# Mutational analysis of a nanobody against a single-stranded DNA-binding protein

The target is the single-stranded DNA-binding protein from the 16SrIII phytoplasma group. Its site combines a β-strand, a helix and neighboring loops, with both hydrophobic and charged side chains.

Target sequence: MINKVILVGRITKDPELYFINGNIPLVRFILAVNRNFINNEGDKEADFIRCVVWNKIAENLFKYVVKGSLIGVEGRIKVNVIDKDKEEKKFITEVQCQSIQYLDFKKEK

Starting nanobody: EVQLVESGGGLVQTGDSLRLSCAASGSSLSDALLAWFRQAPGKQRELVARVTPNGRISYADFAKVRFTISRDTAKQTVYLQMSSLRPEDTAVYYCAVFGPKDNYWGQGTQVTVSS

Predicted starting complex, target first:
Amino acid sequence: MINKVILVGRITKDPELYFINGNIPLVRFILAVNRNFINNEGDKEADFIRCVVWNKIAENLFKYVVKGSLIGVEGRIKVNVIDKDKEEKKFITEVQCQSIQYLDFKKEK
Amino acid sequence: EVQLVESGGGLVQTGDSLRLSCAASGSSLSDALLAWFRQAPGKQRELVARVTPNGRISYADFAKVRFTISRDTAKQTVYLQMSSLRPEDTAVYYCAVFGPKDNYWGQGTQVTVSS
Repeated sequence: MINKVILVGRITKDPELYFINGNIPLVRFILAVNRNFINNEGDKEADFIRCVVWNKIAENLFKYVVKGSLIGVEGRIKVNVIDKDKEEKKFITEVQCQSIQYLDFKKEK
Repeated sequence: EVQLVESGGGLVQTGDSLRLSCAASGSSLSDALLAWFRQAPGKQRELVARVTPNGRISYADFAKVRFTISRDTAKQTVYLQMSSLRPEDTAVYYCAVFGPKDNYWGQGTQVTVSS
């Protein structure tokens, strides 16, 4: 079934690379995506989107991206259920990134 | 082809300092991201510090105050200066080079911090 997300935004912190289950590379990050309007106080608001990227794409993002880098994200929504015990259910929504476009060309030398 | 050899690990006491070194042979490090990672028993391998090809340095939160990454391009060597060591810093420390084509890892050096 159709499940597609396309975002352009800036990463909010320098990426940290982790290795899960032995050798699976992973980066989790927050993408700040500006809204197309200014609020009543004259400020431009942003949505802060939880993203996850795996494998070679994670290693490449770790190699090339710093705090504030502008990137394009193509991926899908993944919803995780925390606490499968019947007491409390929490739903964590993440964008599982399938491709990353590096859009910050001004930081050349 | 890059080969990495870590050194400088060992047994130290809480509060001590250590300097880890990573000697690289083969290709130049100028276009590579250089990093230190660590893995404590039963835990995931985690970033300690990195330096990008453009010279930008970043640290994991636990390392920001106490650890310093640096490089000596003339010697093709990467350093991790660790100060105010704590028992929770006990881990195998790995040097890593993320190059344009391939990534390379050292064999690791053990750091053990006793109470």

Residues are numbered sequentially along each chain, not by an antibody scheme. All structures and outcomes are computed, and none has been confirmed by experiment. Each mutant is built on and compared with the baseline, the best design up to that point.

## 1. N54T/F98L

The N54T/F98L mutant ranks lower than the starting nanobody. In CDR3, Phe98 rests against the target's Leu17, Phe62 and Lys63, whereas leucine reaches only Phe62. Binder position 54 is peripheral in both forms. Elsewhere, the binder loses its backbone hydrogen bond to target Phe19, packing on Tyr18 and one salt bridge to Asp14. Poorer hydrophobic coverage is a plausible cause, although the two mutations are not separated.

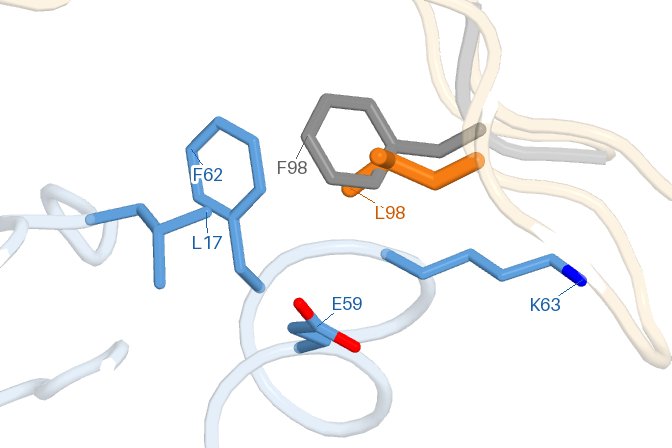
F98L, with the old side chain in gray, the new one in orange, and target Leu17, Glu59, Phe62 and Lys63 in blue. Each close-up shows one of several predicted models, with close polar atoms joined by dashes; the description keeps to bonds found in a majority of the models.

## 2. Y59R

Y59R leaves computed binding essentially unchanged, and the baseline stays. Tyrosine and arginine at this CDR2 position both only graze the target's Glu16, so the added positive charge yields no salt bridge.

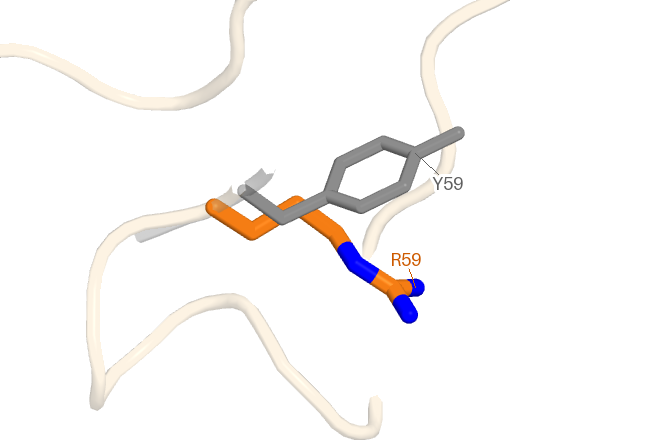
Y59R, with no target residue near enough to be drawn.

## 3. L33V/G99S

L33V/G99S is favored by the calculation and becomes the baseline. In CDR1, Leu33 contacts target Phe62 and Lys63, while the shorter valine keeps only Lys63. In CDR3, Ser99 retains glycine's backbone hydrogen bond to that same lysine. These contacts do not explain the gain, and neither mutation can be credited alone.

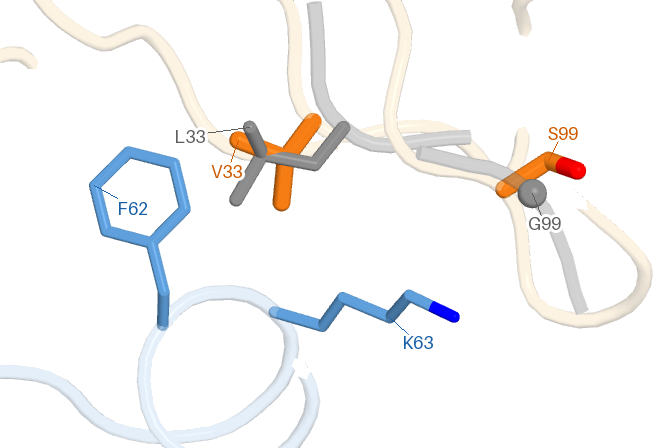
L33V and G99S beside target Phe62 and Lys63.

## 4. S58K

With S58K, computed binding goes down sharply, so serine is retained. Ser58 in CDR2 sits against target Asp14; lysine keeps that contact and adds a salt bridge to target Glu16. The contacts alone would suggest an improvement. One possibility is that another positive charge is poorly accommodated where the binder's Arg50 and Arg56 already converge on Asp14.

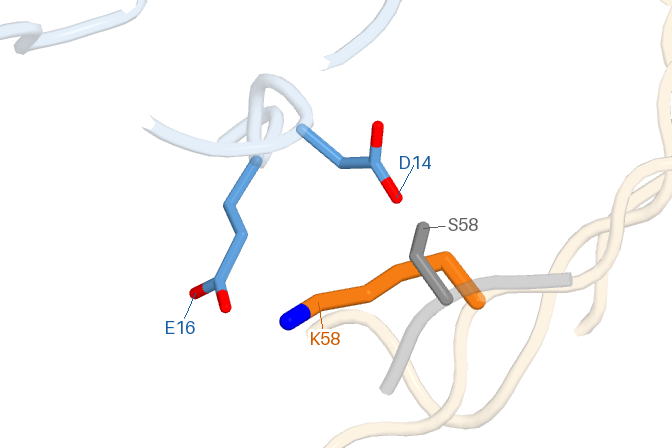
S58K with target Asp14 and Glu16.

## 5. Y59K

The Y59K mutant ranks level with the baseline and is not kept. Like arginine before it, lysine at binder position 59 hardly reaches target Glu16, suggesting that this position is too peripheral for its charge to matter.

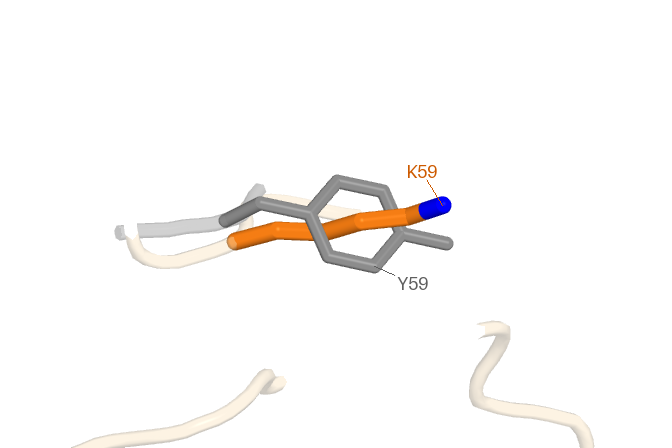
Y59K, with no target residue within drawing range.

## 6. T52S/S99A

The calculation disfavors T52S/S99A, and both mutations are dropped. Thr52 in CDR2 brushes target Val66, while serine has no stable contact. Binder Ala99 preserves the backbone hydrogen bond to target Lys63. The binder's Arg50, however, loses its salt bridge to target Asp14, so the cost may be indirect and could stem from either mutation.

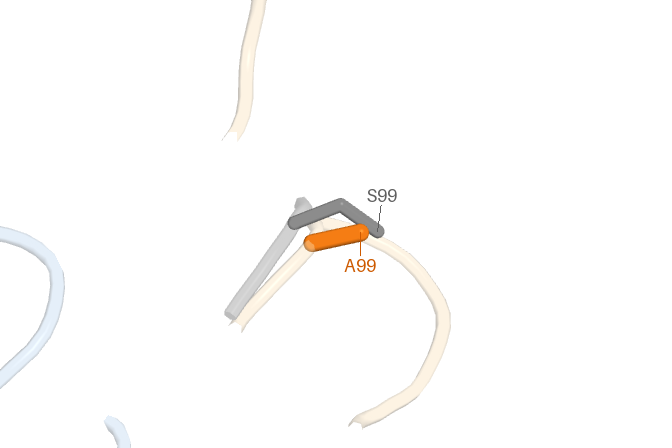
S99A, with no target residue close enough to appear.

## 7. Y59F/N103P

Y59F/N103P makes no appreciable difference to the ranking and is set aside. Binder Phe59 remains at the fringe of target Glu16. In CDR3, Asn103 hydrogen-bonds to target Glu59 and Lys63, whereas proline, which has no donor, only skims Glu59. Two new contacts may compensate: a backbone hydrogen bond from binder Leu47 to target Leu17, and a salt bridge from binder Asp102 to target Lys56.

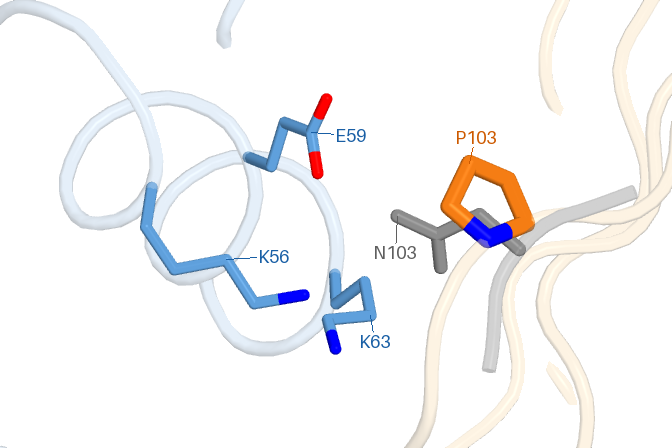
N103P with target Lys56, Glu59 and Lys63.

## 8. R50W

R50W ranks far lower, and the baseline stands. Arg50 in CDR2 forms a salt bridge with target Asp14, lies against Pro15 and Phe62, and hydrogen-bonds to the backbone of Phe62 and Val65. With tryptophan, the nanobody cannot be placed reliably on the target. A rigid, neutral ring presumably cannot replace arginine's charge and multiple hydrogen-bond donors.

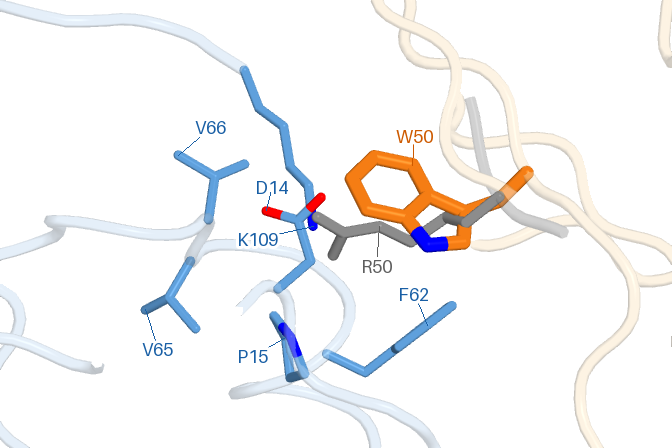
R50W with target Asp14, Pro15, Phe62, Val65, Val66 and Lys109.

## 9. R50L/S58G

R50L/S58G is strongly disfavored by the calculation and is discarded. It removes both the polar network of binder Arg50 and the Ser58 side chain that meets target Asp14, and the resulting complex is too uncertain to assign contacts. Loss of the arginine is the likelier cause, given R50W, but the glycine may contribute.

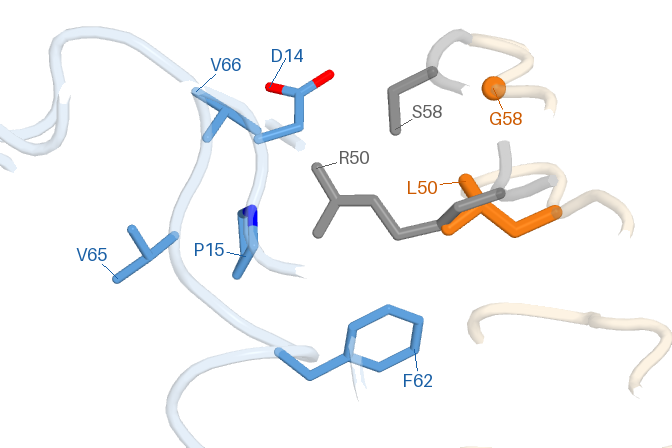
R50L and S58G with target Asp14, Pro15, Phe62, Val65 and Val66.

## 10. R56Y/S58Y

Computed binding holds steady with R56Y/S58Y, which is not carried forward. In CDR2, Tyr56 exchanges arginine's salt bridge to target Asp14 for a hydrogen bond and packing, while staying against Val66. Binder Tyr58 keeps serine's contact with Asp14 and adds packing and a hydrogen bond to target Glu16. Meanwhile, framework Gln44 loses contact with target Ile20.

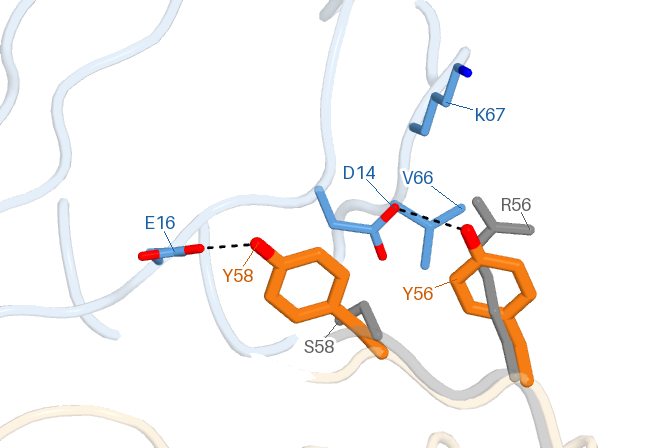
R56Y and S58Y with target Asp14, Glu16, Val66 and Lys67.

## 11. A35G

A35G is neutral in the calculation, so alanine stays. Ala35 in CDR1 makes only glancing contact with target Phe62, and glycine makes no consistent contact. The backbone hydrogen bond between binder Leu47 and target Leu17 appears again, without a net benefit. The methyl group seems to contribute little.

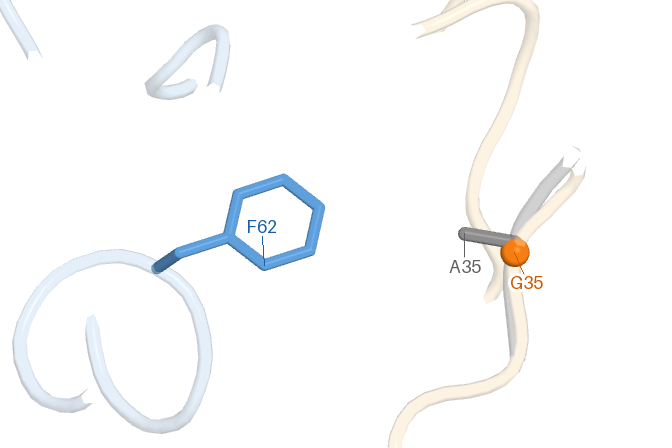
A35G beside target Phe62.

## 12. R50N

Computed binding goes down with R50N, and the mutant is not adopted. Asparagine still lies against target Phe62 but loses the Asp14 salt bridge, the Pro15 contact and both hydrogen bonds to the target backbone, probably because it is short and uncharged. Binder Val33 gains contact with Phe62, and binder Ser58 a hydrogen bond to Asp14, which may explain why the penalty is milder than with tryptophan.

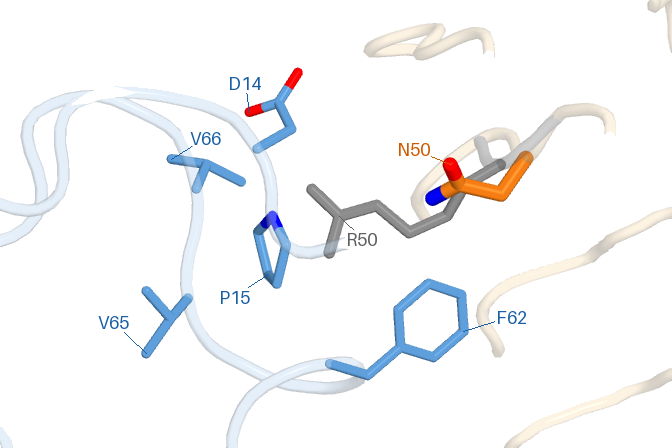
R50N with target Asp14, Pro15, Phe62, Val65 and Val66.

## 13. F98D

The F98D mutant ranks far below the baseline and is rejected. The binder loses the ring that covers target Leu17, Phe62 and Lys63, and no dependable arrangement of the complex emerges. Burying a carboxylate on this largely nonpolar patch, near target Glu59, is likely to be costly. The smaller loss in the mutant containing Leu98 fits this reading.

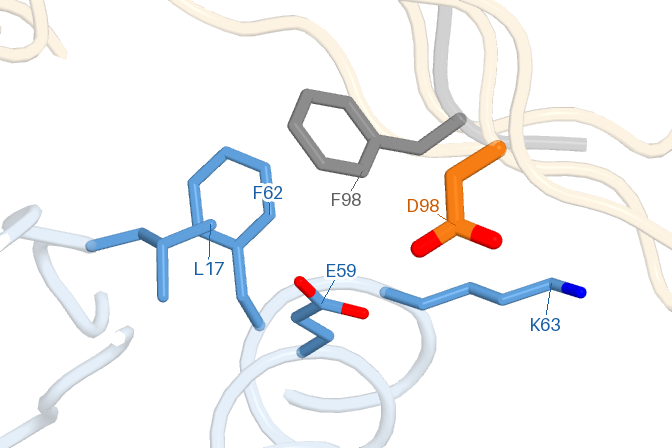
F98D with target Leu17, Glu59, Phe62 and Lys63.

## 14. R50E

R50E sends computed binding steeply down, and arginine is retained. The nanobody shifts on the target, and Glu50 pairs with target Lys107 in place of arginine's partners. Binder Leu47, Arg56 and Ser58 lose their packing on target Glu16, Val66 and Asp14, respectively. New CDR3 contacts with target Lys56, Glu59 and Asn60 do not make up the difference. Repulsion from Asp14 plausibly contributes to the displacement.

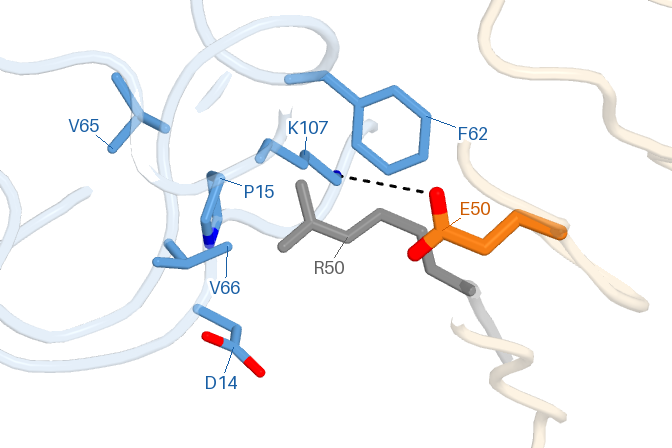
R50E with target Asp14, Pro15, Phe62, Val65, Val66 and Lys107.

## 15. R56Y

R56Y alone ranks higher and becomes the baseline. Tyrosine gives up the salt bridge to target Asp14 but hydrogen-bonds to it and lies against both Asp14 and Val66. Since binder Arg50 already supplies a countercharge, a ring bearing a hydroxyl may suit this mixed surface better than a second arginine. Comparison with mutant 10, built on the same baseline, implies that S58Y cancels this benefit.

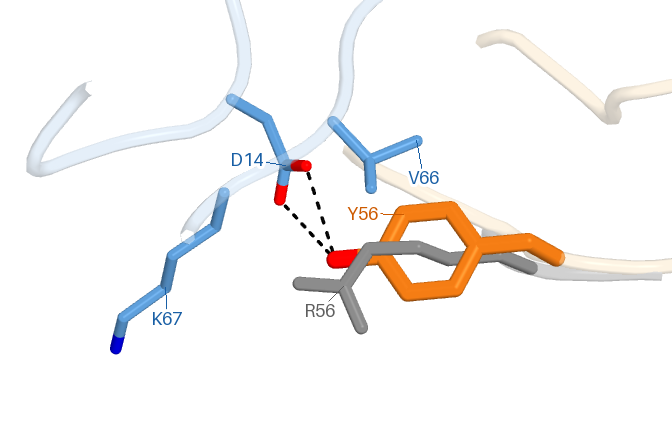
R56Y with target Asp14, Val66 and Lys67.

## 16. N103R

Computed binding goes up with N103R, which is kept. Where asparagine hydrogen-bonds to target Glu59 and Lys63, arginine forms a salt bridge with Glu59 and packs along both Glu59 and Phe19. Its length and charge appear to suit this junction of helix and strand. Binder Phe98 gains contacts with the same two residues, and Val33 with target Phe62, while framework Arg45 and Leu47 lose packing on target Phe19 and Glu16, respectively.

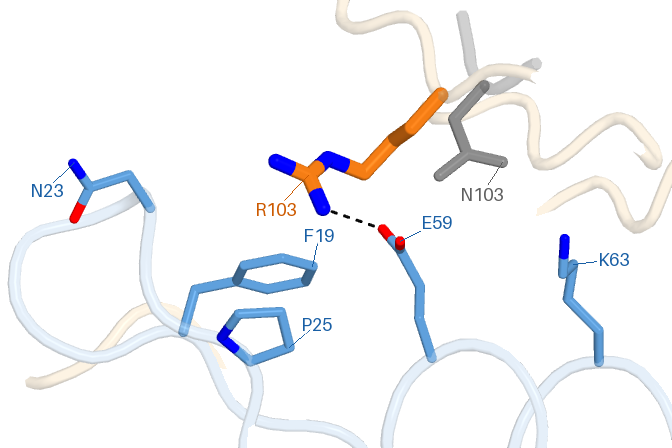
N103R with target Phe19, Asn23, Pro25, Glu59 and Lys63.

## The final design and what the target favors

The best design carries L33V/R56Y/G99S/N103R. It ranks far higher than the starting nanobody, and its interface is predicted with confidence.

Final sequence: EVQLVESGGGLVQTGDSLRLSCAASGSSLSDAVLAWFRQAPGKQRELVARVTPNGYISYADFAKVRFTISRDTAKQTVYLQMSSLRPEDTAVYYCAVFSPKDRYWGQGTQVTVSS

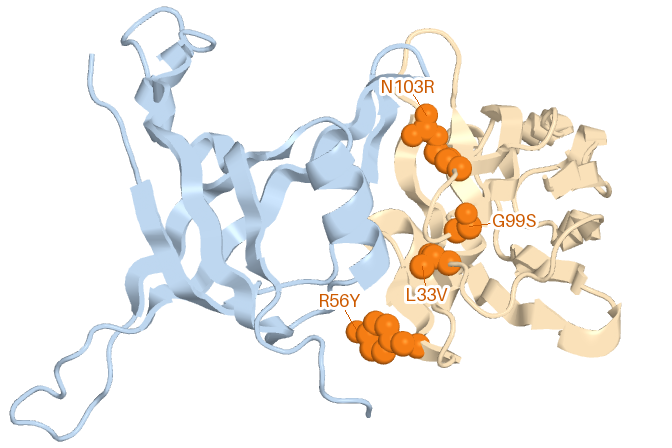
The final complex, with the target in pale blue, the binder in pale orange, and side chains that differ from the start as orange spheres.

The predictions favor hydrophobic cover over the target's Leu17, Phe19 and Phe62, supplied by binder Phe98 with framework Phe37, Leu47 and Trp105. Backbone hydrogen bonds from binder Arg45 and Leu47 engage the target strand, although none of these framework positions is tested by mutation.

Around this core, the calculation prefers arginine at binder position 50, linking target Asp14 to the backbone of Phe62 and Val65. It also favors tyrosine at 56, against target Asp14 and Val66, and arginine at 103, paired with target Glu59. Binder Val33 and Ser99 are favored as a pair beside target Lys63, and serine fares best among the residues tried at 58.

The predictions argue against replacing binder Arg50, putting an acid at 98 or placing lysine at 58, and they show little response to the mutations at 35 and 59. A new salt bridge is no guarantee of better computed binding: one accompanies a gain at position 103 and another a large loss at 58.